Scientist: An arginine on a helix of our target, a RidA family protein, meets the nanobody's CDR3 through charge, hydrogen bonding and packing alike.

The target sequence is: MRAFNPAGVPGPFGSYSHGIEVESPKRLVFGSGQTGVDTDGRIGEDIEEQSRLMWRNIQGVLAGAGMEISDIVQLTMLLVDRADLSTARAVREEFLDGHRPASTLMFVAGLAHADWRIEVDFVAARTSDQG

The starting nanobody is: QVQLQESGGGLVQPGGSLRLSCAASGSISNILLMGWYRQTPGNQRELVATILKNGIPYYADSLKGRFTISRENAENTVYLQMNSLKPEDTAIYYCKYILEENILDVASYWGQGTQVTVSS

A model of the two together, with the target as the first chain:
Amino acid sequence: MRAFNPAGVPGPFGSYSHGIEVESPKRLVFGSGQTGVDTDGRIGEDIEEQSRLMWRNIQGVLAGAGMEISDIVQLTMLLVDRADLSTARAVREEFLDGHRPASTLMFVAGLAHADWRIEVDFVAARTSDQG
Amino acid sequence: QVQLQESGGGLVQPGGSLRLSCAASGSISNILLMGWYRQTPGNQRELVATILKNGIPYYADSLKGRFTISRENAENTVYLQMNSLKPEDTAIYYCKYILEENILDVASYWGQGTQVTVSS
Repeated sequence: MRAFNPAGVPGPFGSYSHGIEVESPKRLVFGSGQTGVDTDGRIGEDIEEQSRLMWRNIQGVLAGAGMEISDIVQLTMLLVDRADLSTARAVREEFLDGHRPASTLMFVAGLAHADWRIEVDFVAARTSDQG
Repeated sequence: QVQLQESGGGLVQPGGSLRLSCAASGSISNILLMGWYRQTPGNQRELVATILKNGIPYYADSLKGRFTISRENAENTVYLQMNSLKPEDTAIYYCKYILEENILDVASYWGQGTQVTVSS
């Protein structure tokens, strides 16, 4: 898979790439939006805890397909409160650890639960059969 | 460019203490998060602790109570106080800073690592 950022396109401005090219993927995973809840249904107390729970939930979904965060080719990050941006971006970079998928980040009027502060869906891909 | 330098590692007996420090130099911008991670041979780096710019710390569950992260803002330095050290704490410890340099431009930087060895 090849990340590309053409000269003359402004940015990227953060933990993403302008495009991810995947030639002949063997497997695609369409990951449903994950939120900052634990296995007992408890919602994290603040944006940092919710972000960490949410990324661990993404890792869990990927592990169910034998994949890792580095296999994510696209994600959409939804936030509710602009005050959460800096923390959400910091935790995102901690988990991405230099990985730069295609990405959109937006603020929405709300998520399905009033206490959810973050939600991320994603697409992951593998070009080789590592099963 | 940002450069990170860890110090304070070394050899210590079980039950002992060490204080790691990590100083940042160069073009230091808005620091969003500073953290400590550790790595044993054949394993991925694992989180030890992080601290946000507002001073709120986070600890890996297994290490809560024995380790304390702190920061000194005027000198862009993060510390890890490690108490009651056990042989399983033997690892290379790395600091990581996450900076915001422009609107939405986020970058991470790693130190070179400092060895901590806990053995009799």

What surrounds that arginine?

Colleague: Numbering sequentially along each chain, it is target Arg89. Beside it lie the small Ala90 and the acidic Glu93, Glu94 and Asp97. CDR3 also reaches a target loop at Phe13, while CDR2 faces target Glu48 and Arg52. All structures and binding changes here are computed predictions, not measurements.

Scientist: For the first step, is Tyr58Lys + Leu104Tyr + Ser108Lys better, worse or a tie?

Colleague: Far worse, by prediction. Originally, binder Tyr58 rests against target Glu48 and Arg52, Leu104 against target Phe13 and Arg89, and Ser108 hydrogen-bonds to target Glu93. The variant cannot be placed reliably, and no single replacement can be blamed. The start remains our working design, the best so far, on which each step builds.

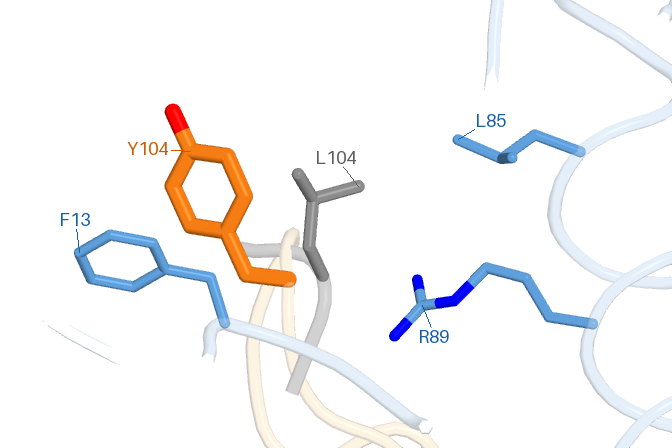
Leu104Tyr near target Phe13 and Arg89, with the old side chain gray, the new one orange and target residues blue. The close-ups each come from a single predicted structure, whose polar contacts are dashed; the text follows the consensus of the predictions, so the two can differ.

Scientist: What is the expected outcome of Tyr58Leu alone?

Colleague: Binding is likely impaired, so tyrosine stays. Its ring lies against target Glu48 and Arg52, whereas leucine yields no trustworthy arrangement. A flat aromatic face probably suits those long side chains better than a branched aliphatic group.

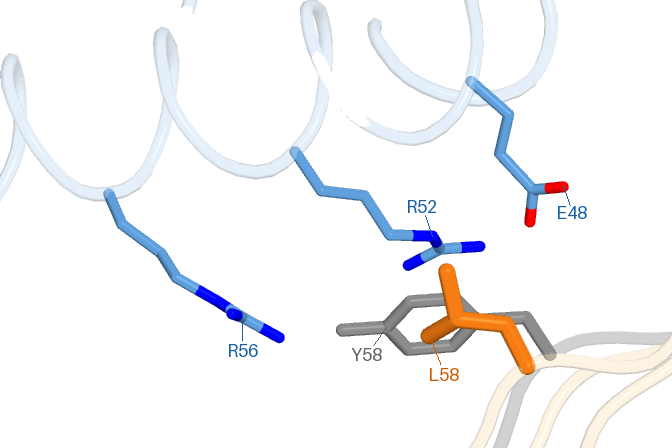
Tyr58Leu beside target Glu48, Arg52 and Arg56.

Scientist: Would dropping Thr50Gln + Leu104Asp + Asp105His mean missing a better binder?

Colleague: No, drop it; predicted binding declines sharply. Binder Thr50 normally hydrogen-bonds to target Arg52, while Asp105 only grazes the target. Aspartate at 104 would put a charge where leucine meets target Phe13, a plausible cost, but the new geometry is uncertain and the replacements are not separated.

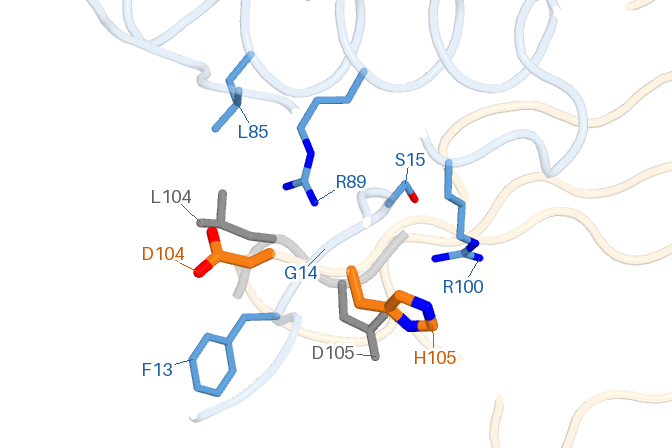
Leu104Asp + Asp105His near target Phe13, Gly14, Arg89 and Arg100.

Scientist: Should I expect Leu32Thr + Leu104Gly + Asp105Leu to boost binding?

Colleague: No, expect a decline, so none is kept. Binder Leu32 covers target Ala90, and the Leu104 backbone hydrogen-bonds to target Gly14 and Arg89. Threonine offers less nonpolar surface and glycine may loosen the loop, though there is no dependable model of the variant to confirm either idea.

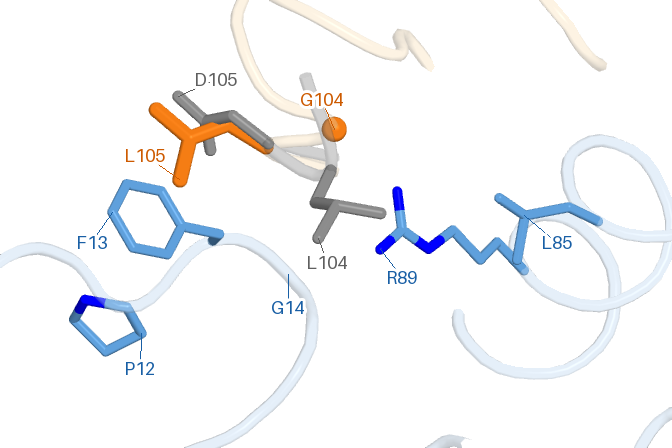
Leu104Gly + Asp105Leu near target Phe13, Gly14 and Arg89.

Scientist: Does Ala107Val strengthen or weaken the complex?

Colleague: It is predicted to strengthen it, and joins the working design. Alanine has no steady target contact, and valine only brushes target Glu93 and Arg100, which hardly explains the gain. Its branching near the backbone might steady CDR3 in a useful shape.

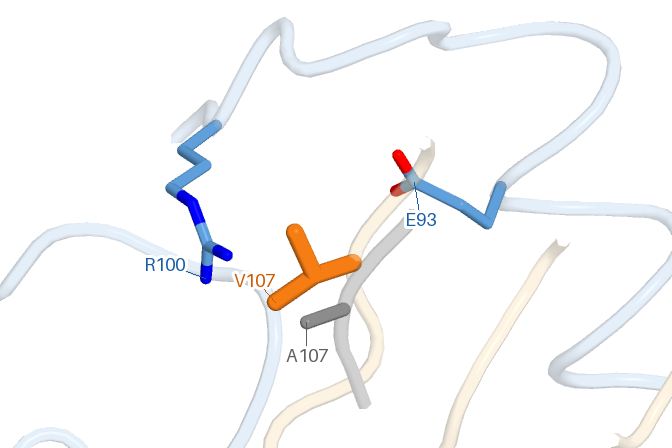
Ala107Val beside target Glu93 and Arg100.

Scientist: How would you tag Leu52Thr + Ile98Ala + Asp105Gln: better, worse or tie?

Colleague: Worse in the prediction, and set aside. Binder Leu52 sits against target Glu48 and Thr87, but threonine just skims Thr87. Binder Ile98 spans target Ala90, Glu93 and Glu94, but alanine scarcely reaches Ala90. Glutamine loses the salt bridge that Asp105 now makes to target Arg100.

Elsewhere, binder Leu32 slips from target Ala90 to Ser86, and binder Thr50 and Lys96 lose their links to target Arg52 and Asp97. Binder Leu47 and Tyr58 gain packing with target Arg52 and Glu49, respectively, suggesting that the interface shifts.

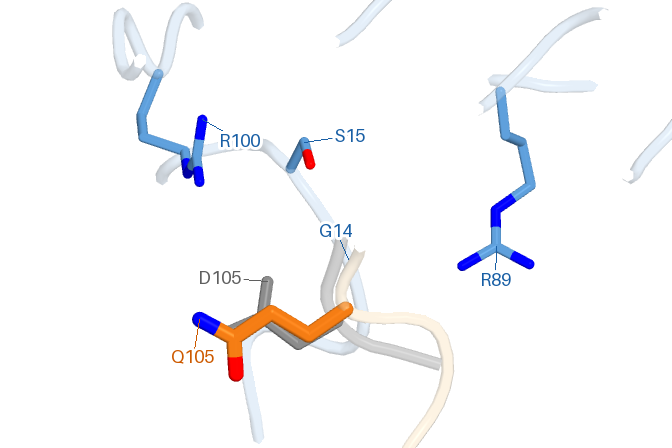
Asp105Gln near target Gly14, Arg89 and Arg100.

Scientist: How should Asn54Ser compare with the working design?

Colleague: Binding is likely comparable, and asparagine stays. Neither side chain holds a steady contact with the target, which probably explains why this CDR2 replacement matters so little.

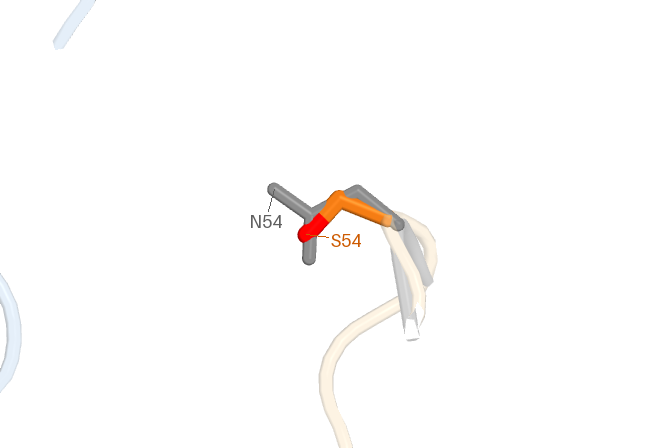
Asn54Ser, with no target residue close enough to be drawn.

Scientist: If I pass over Leu33Val, do I miss a better binder?

Colleague: No, computed binding falls steeply, so leucine remains. Binder Leu33 lies against target Ala90, and the valine variant finds no convincing fit. Because alanine protrudes so little, the binder may need a longer side chain to reach it.

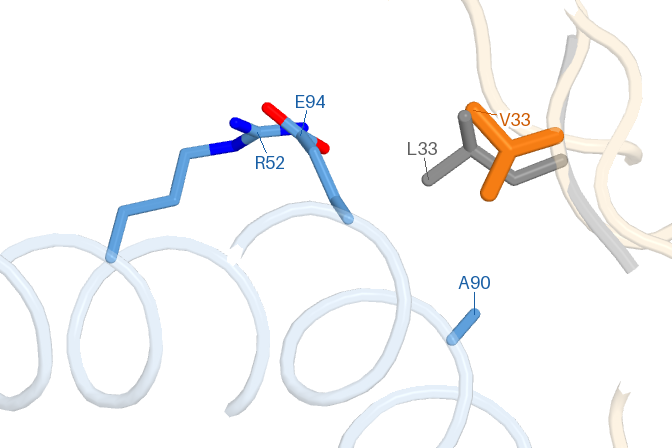
Leu33Val near target Arg52, Ala90 and Glu94.

Scientist: Is a boost likely from Tyr58Phe?

Colleague: No, expect about the same binding, and the working design keeps tyrosine. Phenylalanine preserves the packing against target Glu48 and Arg52. Given the decline with leucine, the ring seems to matter more than the hydroxyl.

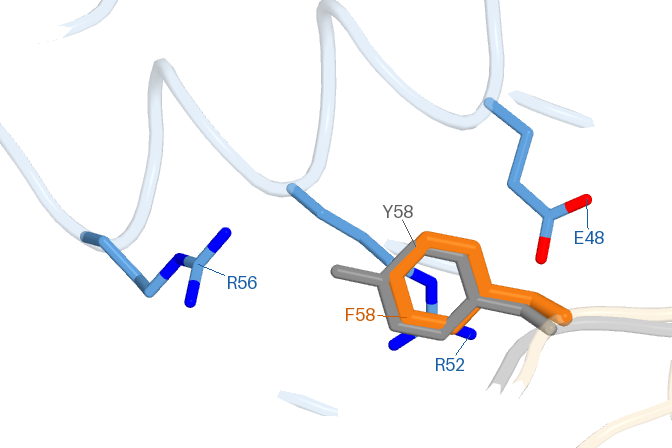
Tyr58Phe beside target Glu48, Arg52 and Arg56.

Scientist: Is the complex stronger or weaker with Leu52Tyr?

Colleague: Much weaker, as modelled, so we leave it. Binder Leu52 fits against target Glu48 and Thr87, while tyrosine leaves the docking uncertain. Its ring may be too bulky for that space.

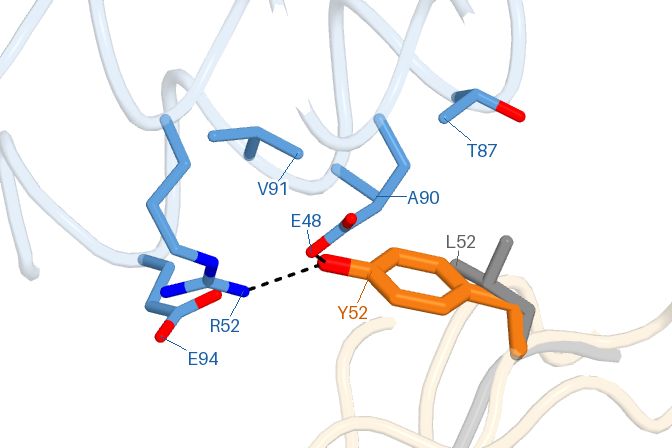
Leu52Tyr among target Glu48, Arg52, Thr87 and Val91.

Scientist: Better, worse or a tie for Val106Asn?

Colleague: Predicted to be far worse, so valine stays. Binder Val106 nestles against target Arg89 and Glu93 while its backbone hydrogen-bonds to target Ser15 and Arg100. No reliable placement emerges with asparagine. Even charged residues have nonpolar stems, and a polar amide probably covers them poorly.

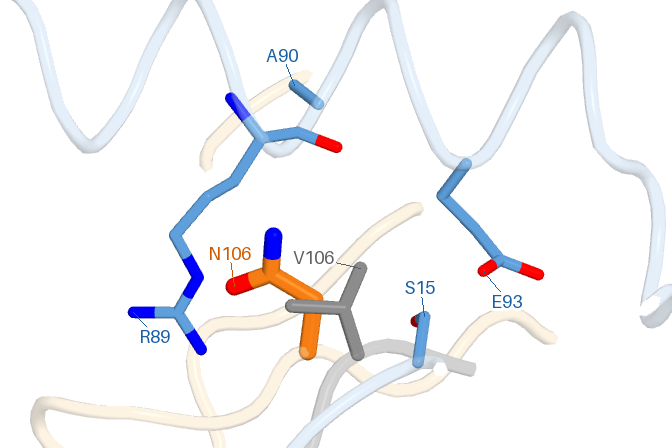
Val106Asn near target Ser15, Arg89 and Glu93.

Scientist: What outcome do you expect for Thr50Glu?

Colleague: Binding is likely much impaired, and threonine is retained. Binder Thr50 hydrogen-bonds to target Arg52. Glutamate could in principle pair with that arginine, yet no credible complex results. It may be too long, or be repelled by nearby target Glu48 and Glu94.

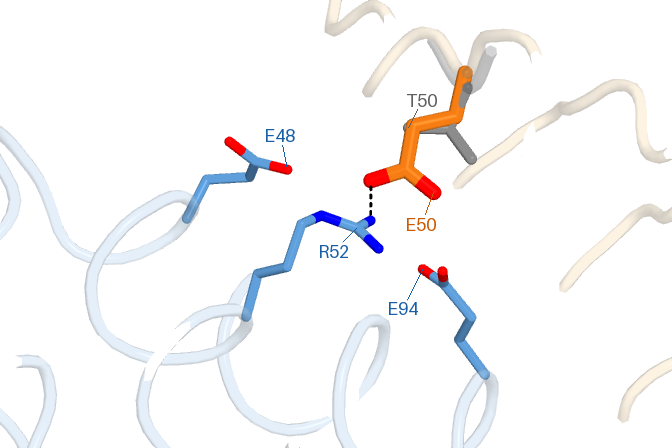
Thr50Glu near target Glu48, Arg52 and Glu94.

Scientist: Would leaving out Ile103Phe + Val106Pro + Ser108Tyr cost us a better binder?

Colleague: No, leave it out; expected binding drops heavily. In the working design, Ile103 meets target Phe13 and Ser108 hydrogen-bonds to target Glu93. Proline lacks a backbone NH, so it could disrupt the bonding of Val106 to the target, and tyrosine might crowd Glu93. The variant's placement is doubtful, and neither cause is isolated.

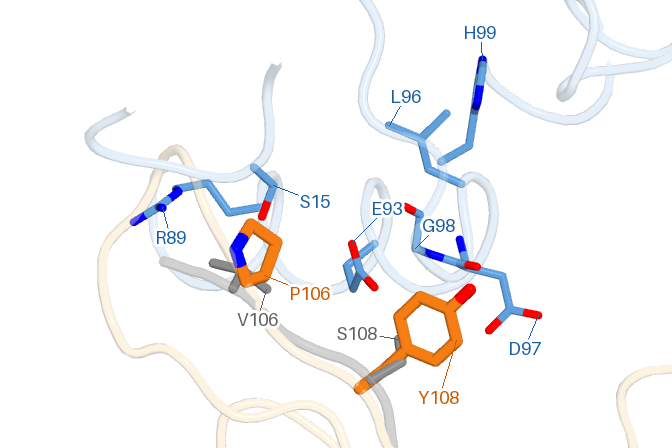
Val106Pro + Ser108Tyr, laid onto the earlier design's pose, near target Ser15, Arg89, Glu93 and Asp97.

Scientist: Should I expect Ile56Lys to boost binding?

Colleague: Yes, a boost is likely, and it joins Ala107Val in the working design. Isoleucine only grazes target Glu48, whereas lysine forms salt bridges with target Asp46 and Glu48. Its long, positive side chain appears well matched to that acidic patch. Binder Leu104 also gains packing against target Arg89.

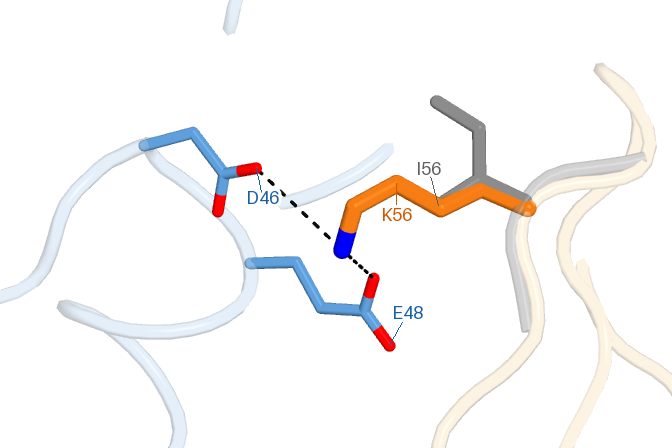
Ile56Lys beside target Asp46 and Glu48.

Scientist: Does Leu32Glu + Ile98Arg + Ile103Val strengthen or weaken the complex?

Colleague: It greatly weakens the predicted complex and is discarded. Binder Leu32 and Ile98 both cover target Ala90, while Ile103 now only skims target Phe13 and Gly14. Burying charges around an alanine could be costly, but with combined replacements and no secure geometry, that remains an inference.

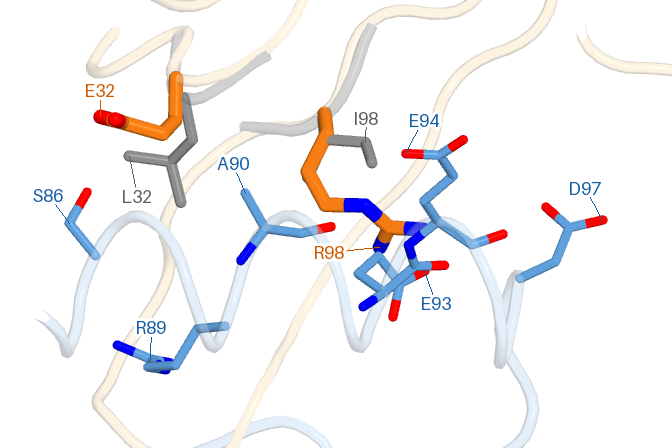
Leu32Glu + Ile98Arg, laid onto the earlier design's pose, near target Ser86, Ala90, Glu93 and Glu94.

Scientist: Which tag fits Ser108Gly: better, worse or tie?

Colleague: A predicted tie, leaving the working design unchanged. Serine hydrogen-bonds to target Glu93 through both side chain and backbone, while glycine hardly reaches it. Binder Lys96 also loses a hydrogen bond to the backbone of target Glu94. These bonds may bring little net benefit, as polar groups can bond to water instead.

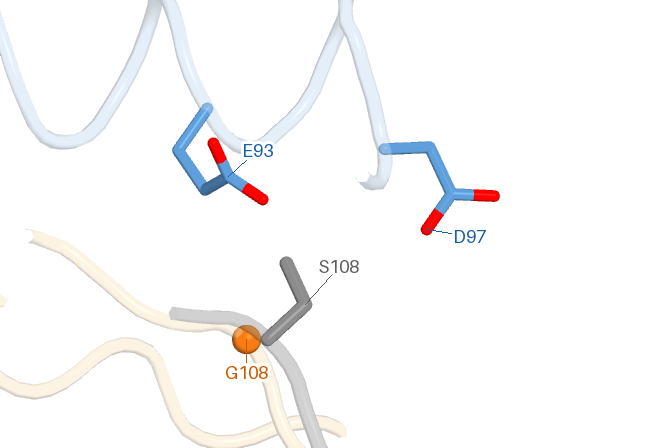
Ser108Gly near target Glu93 and Asp97.

Scientist: What is the expected outcome of Leu33Met + Ile103Phe + Ser108Gly?

Colleague: Binding is likely improved, and all three enter the working design. Methionine keeps the contact with target Ala90, and phenylalanine settles against target Phe13, which isoleucine only brushes. Glycine again gives up the bonds to target Glu93. Binder Lys96 loses its bond to target Glu94, and Leu104 its packing with target Arg89.

Since Ser108Gly alone ties, the gain may come from aromatic pairing, methionine's flexible reach or the combination. Ile103Phe also appears in the much poorer variant with Pro106 and Tyr108, so it guarantees nothing.

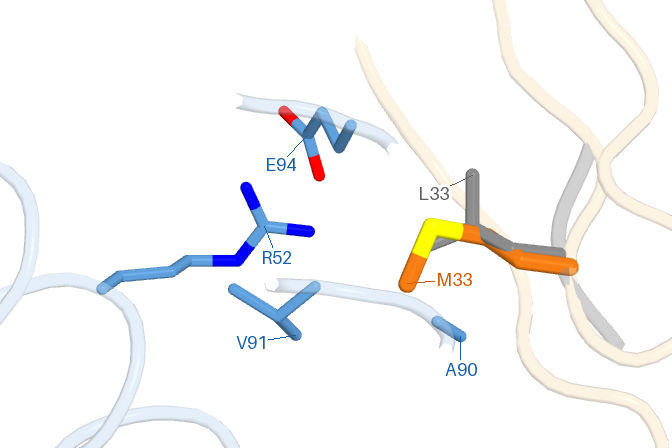
Leu33Met among target Arg52, Ala90, Val91 and Glu94.

Scientist: Would skipping Asp105Asn mean missing a better binder?

Colleague: No, it is predicted to bind about the same, so aspartate stays. The salt bridge to target Arg100 disappears, and asparagine merely grazes target Gly14 and Arg89. That charge pair seems dispensable.

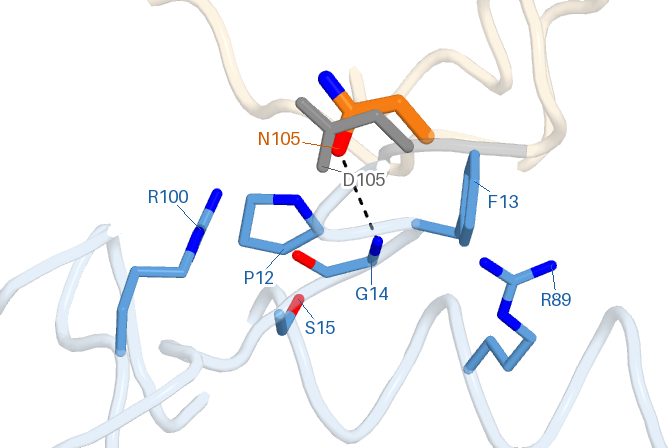
Asp105Asn near target Gly14, Arg89 and Arg100.

Scientist: Which design comes out best overall?

Colleague: The one carrying Leu33Met + Ile56Lys + Ile103Phe + Ala107Val + Ser108Gly. Its predicted binding is far better than the start's, although confidence in the modelled interface is only moderate.

Its sequence is: QVQLQESGGGLVQPGGSLRLSCAASGSISNILMMGWYRQTPGNQRELVATILKNGKPYYADSLKGRFTISRENAENTVYLQMNSLKPEDTAIYYCKYILEENFLDVVGYWGQGTQVTVSS

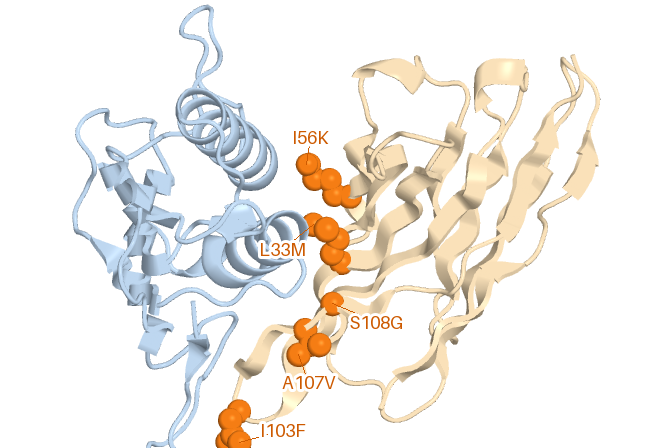
The whole final complex, with the target pale blue, the binder pale orange and side chains that differ from the start as orange spheres.

Scientist: So what does this target want from a binder?

Colleague: The predictions favor nonpolar cover over target Ala90 and the stems of its charged neighbors, supplied by binder Leu32, Ile98, Val106 and a leucine or methionine at 33. In CDR2 they favor a small threonine at 50, leucine at 52, an aromatic ring at 58, and lysine at 56 facing target Asp46 and Glu48.

In CDR3 they favor valine at 107 and preserved backbone bonds from Leu104 and Val106, with phenylalanine at 103 against target Phe13 supported only in combination. Binder Tyr37, Lys96, Glu100 and Trp110 make polar contacts with target Glu94, Asp97 and Arg89, but their importance is untested. The charge at binder position 105 and the hydroxyl at 108 look optional.

The predictions argue against shortening binder residue 33, putting a bulky ring at 52, removing the ring at 58, making 106 polar or placing glutamate at 50. Added charge fares best at the acidic edge of the site, with the cover over target Ala90 kept nonpolar.